Nanobody design against a RelE/ParE family toxin

The target was a RelE/ParE family toxin from Pseudomonadota, the toxic partner of a type II toxin-antitoxin system. Its site combined a strand, Lys2 to Val5, with helical stretches from Pro7 to Asp18 and Gly29 to Leu41.

Target sequence: MKVVVHPAAADDLNNAADFYTSQASKQLGLALITEFENAALLLAENPELSTLWRAGTRRFILRRFPFNIVYCLFPDHIFVIAVAHQRRRPGYWRRRQ

Starting nanobody: QVQLVESGGGLVQAGGSLRLACIASGRTFSELNMAWFRQAPGKEREFVAAILRSGRIFYYGESVKGRFTISRDNAKNTVYLQMNRLKPEDTAVYFCAANKNPGEVITYPDDVDFWGQGTQVTVSS

The two are predicted to dock like this:
């Protein structure tokens, strides 16, 4: 199964990685992106691994970072619509569906 | 050092299809995230599509979603852009792009480590 990432979700990821790079190290920023990539591939193999969350979306919690992968499930792919900090108000990504 | 060479550009009528290819030289193609950008006259380079090194993670610009498909063939060191239902506003120079930073996604020109020279796509009405 393929993973399709909304451009705004790709921006979310890069912004998060840039934050950790600037506040800690390049290695930590790369670790966030690497964990996202591994999580996305896991979801591609197990698309219903997470339960429904809000408004037809699912979420997957990253293990080492306070971020959720917010995605929609389609027959032939998953659609990642946000990489959302756990403390941020949910639903700002609603128009990305 | 990576060199990117695009091909497959040309003139096509609106509603038609065109397939771009980008061949990467070098032994590390499987470690590259690949993308396509385009630049219309008088405009900034616009993100079109990206495919991560795994070949299974994709993202598309809003203006091309549903019409364009990015793919890669690691055996041929090649990334493709299949462009369907072309519109006159798709007229631009299309650039192959890559970064070597594993896990960094490409959404802006500043994310790109290596650029191709571009191939012209012209869509007539």
């Amino acid at each position: 199964m393929k993973v399709v990432v909304h451009p705004a979700a790709a921006d979310d990821l890069n912004n998060a990685a840039d934050f950790y790079t600037s506040q800690a190290s390049k290695q930590l920023g790369l670790a966030l992106i690497t964990e996202f990539e591994n999580a996305a591939l896991l979801l591609a193999e197990n698309p219903e691994l997470s339960t429904l969350w809000r408004a037809g979306t699912r979420r997957f919690i990253l293990r080492r970072f306070p971020f959720n992968i917010v995605y929609c499930l389609f027959p032939d792919h998953i659609f990642v619509i946000a990489v959302a900090h756990q403390r941020r108000r949910p639903g700002y990504w609603r128009r990305r569906q | 050092q990576v060199q990117l060479v695009e091909s497959g550009g040309g003139l096509v009528q609106a509603g038609g299809s065109l397939r771009l290819a980008c061949i990467a030289s070098g032994r590390t193609f499987s470690e590259l995230n690949m993308a396509w950008f385009r630049q219309a006259p008088g405009k900034e380079r616009e993100f079109v599509a990206a495919i991560l090194r795994s070949g299974r993670i994709f993202y598309y610009g809003e203006s091309v979603k549903g019409r364009f498909t990015i793919s890669r063939d690691n055996a041929k060191n090649t990334v493709y852009l299949q462009m369907n239902r072309l519109k006159p506003e798709d007229t631009a120079v299309y650039f192959c792009a890559a970064n070597k930073n594993p896990g960094e996604v490409i959404t802006y020109p500043d994310d790109v480590d290596f650029w191709g020279q571009g191939t012209q796509v012209t869509v007539s009405s």

Residues are numbered sequentially along each chain, not by an antibody scheme. In the starting binder, CDR2 lay along the target's strand and reached Glu37 and Leu41, while CDR3 met target Ala10, Asp11 and Asn14. All structures and outcomes here were computed, and none was measured in an assay. Every substitution was made in the binder, on the running best.

Trial 1. Changing leucine 52 to lysine, phenylalanine 58 to arginine and tyrosine 59 to isoleucine, all in CDR2, weakened predicted binding. Binder Phe58 had rested on target Lys2 and formed backbone hydrogen bonds with Val3 and Val5, while Tyr59 covered target Val5 and Ala10. Losing both rings and adding positive charge near Lys2 may have hurt, but the variant could not be placed reliably.

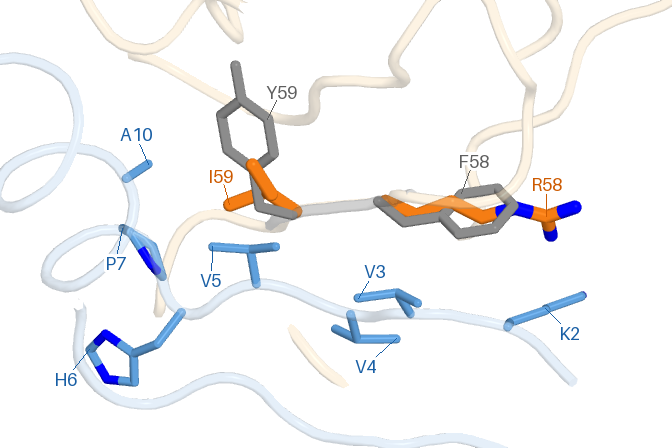
Arg58 and Ile59, overlaid on the earlier pose near target Lys2 to Pro7 and Ala10, with old side chains gray, new ones orange and target residues blue. Only one of the repeated predictions is pictured each time, with dashes for its possible hydrogen bonds; the text follows the consensus of the predictions, so the two can differ.

Trial 2. With phenylalanine 58 to tyrosine and tyrosine 108 to phenylalanine, the nanobody was predicted to bind more weakly. One substitution added a hydroxyl beside the target's strand, and the other removed the CDR3 hydroxyl that had hydrogen-bonded to target Asp11. The pose was too uncertain to explain the loss.

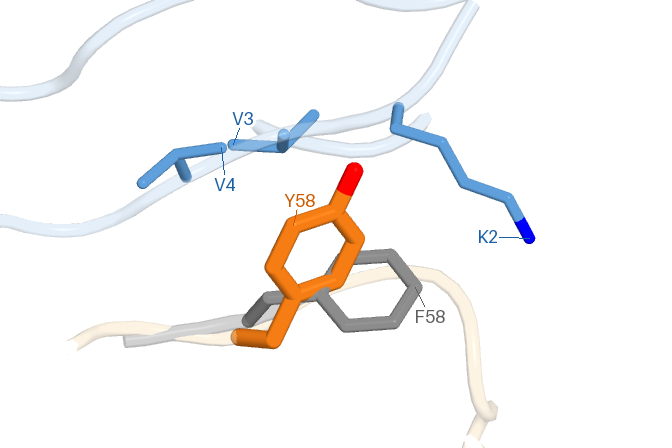
Phenylalanine 58 to tyrosine, beside target Lys2, Val3 and Val4.

Trial 3. Arginine 56 to serine with phenylalanine 58 to threonine gave weaker predicted binding. Binder Arg56 had formed a salt bridge with target Glu45, hydrogen-bonded to the backbone of Met1 and Val3, and touched Leu41. Shortening both side chains may have left too little against the strand, though no dependable pose emerged. The starting design remained the running best.

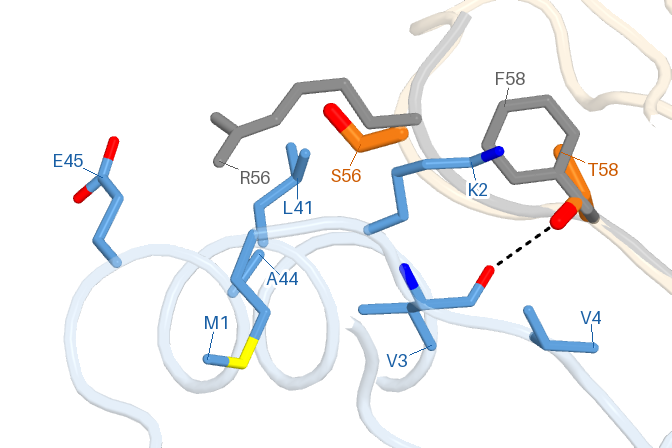
Arginine 56 to serine and phenylalanine 58 to threonine, near target Met1 to Val4, Leu41 and Glu45.

Trial 4. After glycine 103 to alanine and valine 105 to tyrosine in CDR3, predicted binding was far stronger. Binder Val105 had touched target Ala10 and hydrogen-bonded through its backbone to Asn14. Tyrosine kept both contacts, spread over Leu13, Ile33 and Glu37, and hydrogen-bonded to Glu37, while binder Ala103 met target Leu30. Covering this greasy helical surface probably outweighed the loss of binder Arg53's salt bridge to Glu37. The substitutions were not tested separately, and both were carried forward.

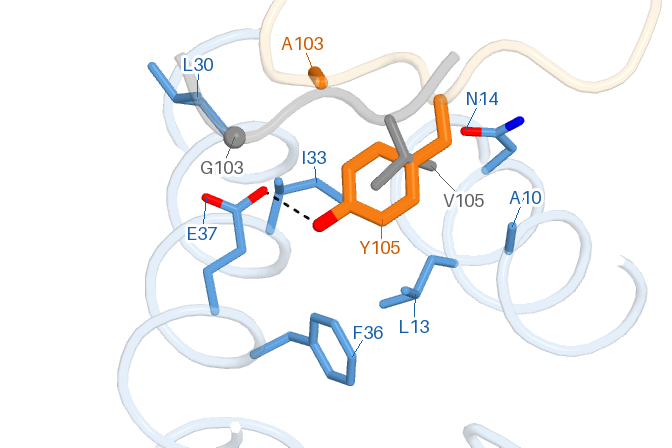
Valine 105 to tyrosine and glycine 103 to alanine, among target Ala10, Leu13, Leu30, Ile33 and Glu37.

Trial 5. The variant with phenylalanine 58 to glutamine and tyrosine 105 to leucine was predicted to bind far more weakly. Glutamine kept the backbone pairing with the target's strand. Leucine still covered target Ala10, Leu13 and Ile33 but lost Glu37, which binder Arg53 bridged again. Either missing ring could have caused the drop.

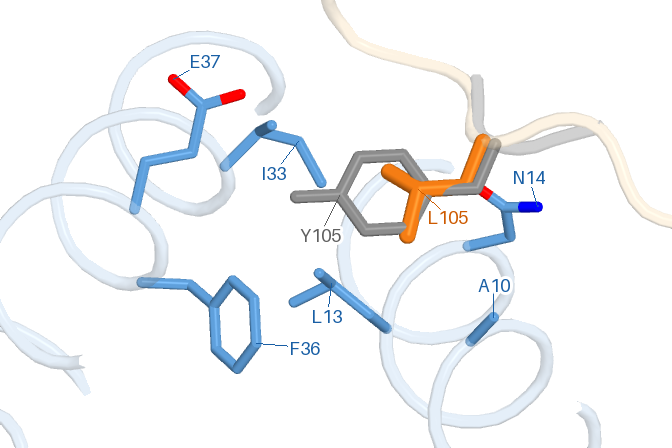
Tyrosine 105 to leucine, near target Ala10, Leu13, Ile33 and Glu37.

Trial 6. Glutamate 104 to serine with tyrosine 105 to glutamine left predicted binding about the same. Glutamine retained only the contact with target Ile33, and the binder's hydrogen bonds to Asp11 disappeared. However, serine removed a negative charge close to target Asp18, and that relief may have offset the losses. The running best was unchanged.

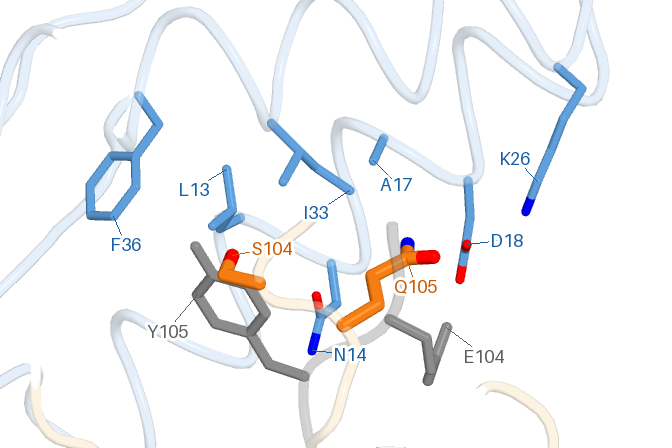
Tyrosine 105 to glutamine and glutamate 104 to serine, near target Leu13, Asp18 and Ile33.

Trial 7. Predicted binding after isoleucine 57 to lysine and tyrosine 108 to phenylalanine was far weaker. Binder Ile57 had nestled among target Val3, Glu37 and Leu41, a largely nonpolar spot where burying a charge would probably be costly. The hydroxyl that bonded to target Asp11 was also gone, and without a trustworthy pose the cause stayed open.

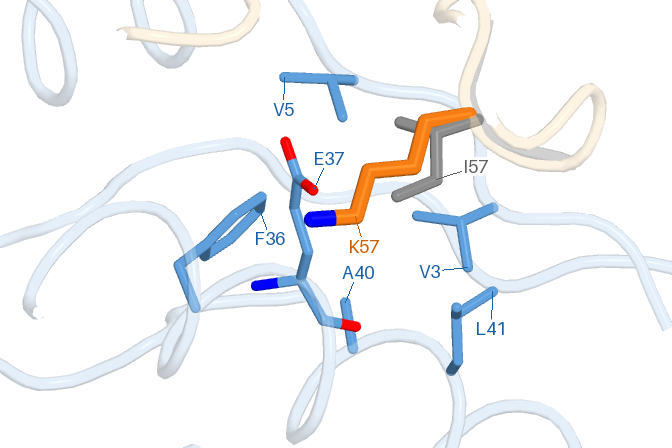
Lys57, overlaid on the earlier pose among target Val3, Val5, Glu37 and Leu41.

Trial 8. Leucine 52 to proline, on its own, weakened predicted binding. Leucine had only grazed target Glu37, and proline made no lasting contact. Elsewhere, binder Ile57 left target Val3, Pro102 left Leu30, and Tyr105 lost its backbone bond to Asn14. Proline's constrained backbone may have altered how the loops sat, despite some new contacts.

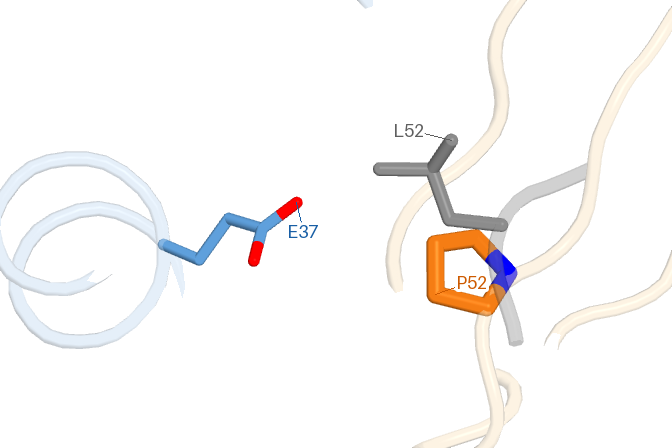
Leucine 52 to proline, near target Glu37.

Trial 9. With glutamate 104 to lysine, the nanobody was predicted to bind more tightly. The binder's glutamate had sat near the like charge of target Asp18, and lysine formed a salt bridge there instead. As this was the only substitution, turning repulsion into attraction was the likely reason. Lys104 joined the running best.

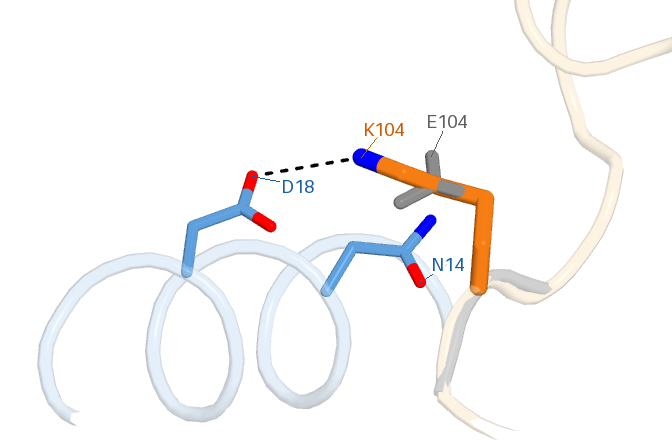
Glutamate 104 to lysine, beside target Asn14 and Asp18.

Trial 10. Phenylalanine 58 to tryptophan made predicted binding far weaker. The binder shifted, and the larger ring lay on target Val3, Val5, Ala40 and Leu41. The backbone hydrogen bonds from position 58 vanished, as did binder Arg56's bonds to target Met1, Val3 and Glu45. New hydrogen bonds from binder Arg53 and Ser54 apparently could not replace the strand pairing.

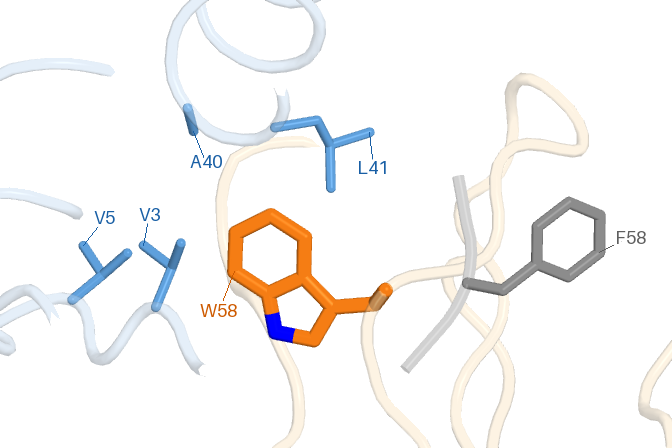
Phenylalanine 58 to tryptophan, with the old binder overlaid on the new pose, near target Val3, Val5, Ala40 and Leu41.

Trial 11. Together, arginine 56 to aspartate, isoleucine 57 to methionine and alanine 103 to phenylalanine weakened predicted binding. Aspartate traded the salt bridge with target Glu45 for one with Lys2. Methionine reached target Phe36 but left Leu41, and phenylalanine added target Ile33 while binder Pro102 lost Leu30. These exchanges did not clearly explain the decline.

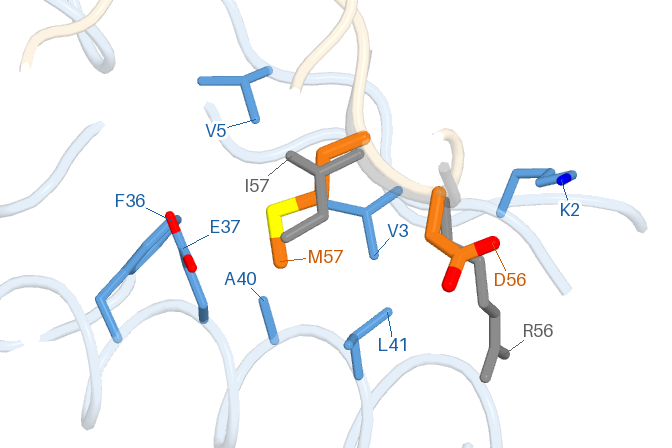
Isoleucine 57 to methionine and arginine 56 to aspartate, near target Lys2, Val3, Phe36 and Leu41.

Trial 12. Leucine 52 to alanine made no appreciable difference to predicted binding, and it was not kept. Like leucine, alanine only brushed target Glu37, suggesting that bulk here contributed little. Binder Arg56 lost its bonds to the backbone of target Met1 and Val3 at no evident net cost.

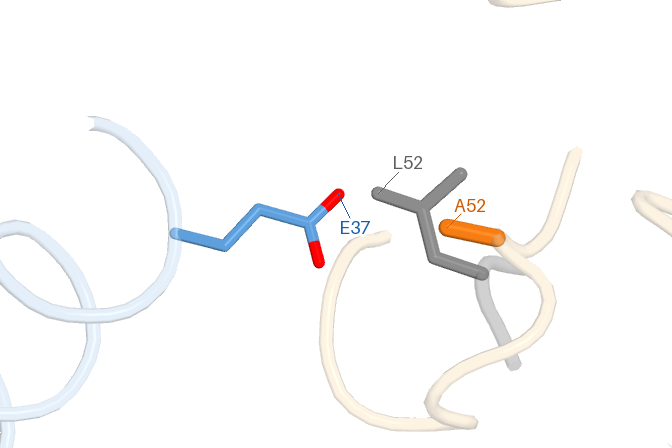
Leucine 52 to alanine, near target Glu37.

Trial 13. With phenylalanine 58 to tyrosine, tyrosine 59 to tryptophan and asparagine 101 to glutamate, predicted binding was weaker. The strand pairing survived, the new rings added target Val4 and Pro7, and glutamate formed a salt bridge with target Lys26. Binder Thr107 lost its hydrogen bond to target Asp11, but the contacts otherwise offered little explanation.

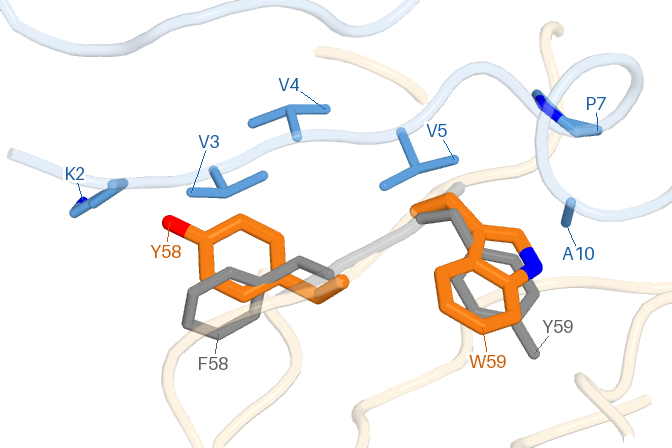
Phenylalanine 58 to tyrosine and tyrosine 59 to tryptophan, along target Lys2 to Val5, Pro7 and Ala10.

Trial 14. A variant combining arginine 53 to leucine, alanine 103 to leucine and tyrosine 105 to leucine was predicted to bind more weakly. Position 53 had contributed little contact, and binder Leu103 extended to target Lys26 and Gly29. Binder Leu105, however, lost target Ile33 and Glu37. As in trial 5, leucine may have been an incomplete substitute for tyrosine, though neither trial isolated it.

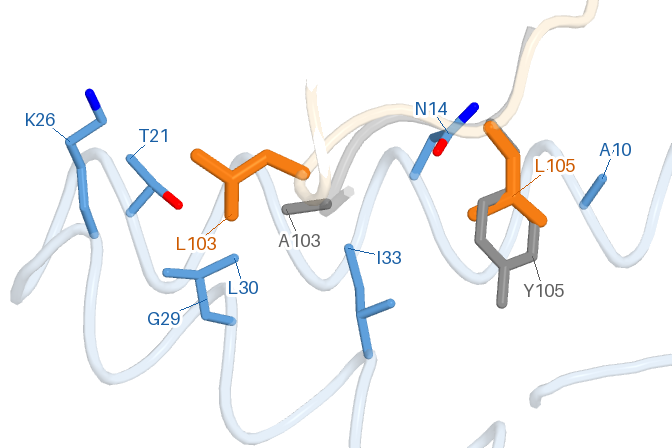
Tyrosine 105 to leucine and alanine 103 to leucine, near target Ala10, Lys26, Leu30 and Ile33.

Trial 15. Isoleucine 57 to tryptophan with proline 102 to tyrosine led to far weaker predicted binding. Tryptophan added target Val5 and Ala40, while tyrosine rested on Leu30 as proline had. Binder Arg56 lost its bonds to target Met1, Val3 and Glu45. The bulky indole may have crowded the strand, although removing proline could also have loosened CDR3.

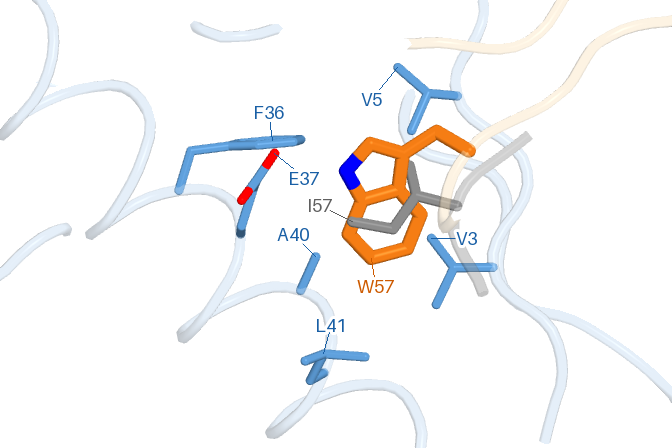
Isoleucine 57 to tryptophan, among target Val3, Val5, Ala40 and Leu41.

Trial 16. Leucine 52 to asparagine, arginine 56 to serine and tyrosine 108 to aspartate together strengthened predicted binding. Asparagine hydrogen-bonded to target Glu37, which leucine had scarcely reached. Serine kept only the contact with target Leu41, and aspartate gave up the bond to Asp11, against which binder Thr107 now settled. The new hydrogen bond may have helped, but no substitution could be credited alone. The result also suggested that Arg56 and Tyr108 were dispensable, and that the earlier losses involving them depended on context. All three substitutions were kept.

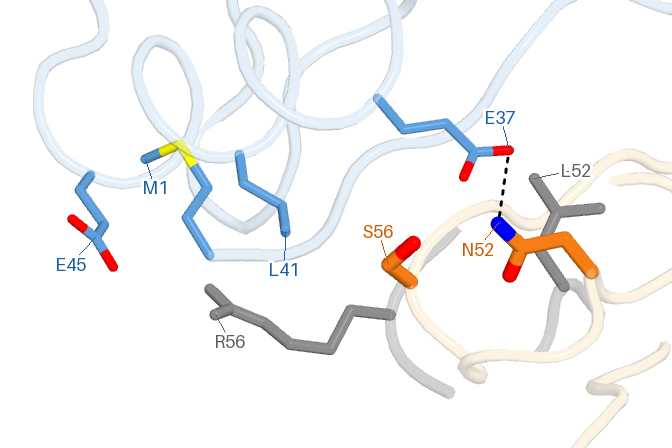
Arginine 56 to serine and leucine 52 to asparagine, near target Met1, Glu37, Leu41 and Glu45.

The best design overall carried Asn52, Ser56, Ala103, Lys104, Tyr105 and Asp108. Its interface was modelled with confidence, and it was predicted to bind far more tightly than the starting nanobody.

Final nanobody: QVQLVESGGGLVQAGGSLRLACIASGRTFSELNMAWFRQAPGKEREFVAAINRSGSIFYYGESVKGRFTISRDNAKNTVYLQMNRLKPEDTAVYFCAANKNPAKYITDPDDVDFWGQGTQVTVSS

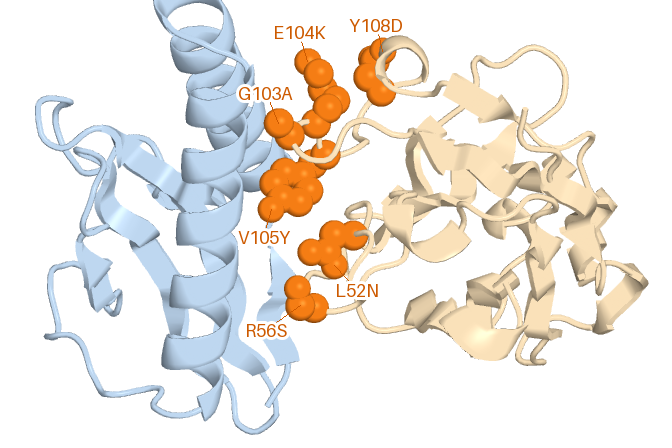
The whole final complex, with the target pale blue, the binder pale orange and side chains that differ from the start as orange spheres.

Along the target's strand, the predictions favored binder Phe58 pairing its backbone with Val3 and Val5, flanked by Ile57 and Tyr59 on nonpolar surface. Every variant that replaced one of these residues fared worse, although only tryptophan 58 was tested alone.

On the helices, they favored tyrosine at binder position 105, covering target Ala10, Leu13 and Ile33 and hydrogen-bonding to Glu37, with compact Pro102 and Ala103 against target Leu30. The clearest single preference was a positive charge at binder position 104, facing target Asp18. A small polar residue at binder position 52 suited target Glu37, and binder Thr107 supplied a hydrogen bond to target Asp11.

The predictions argued against an acid at binder position 104, proline at 52 and tryptophan at 58, and less certainly against charge or extra bulk at 57 and leucine at 105. Added contacts were no guarantee of tighter predicted binding, especially when they came at the expense of the strand pairing.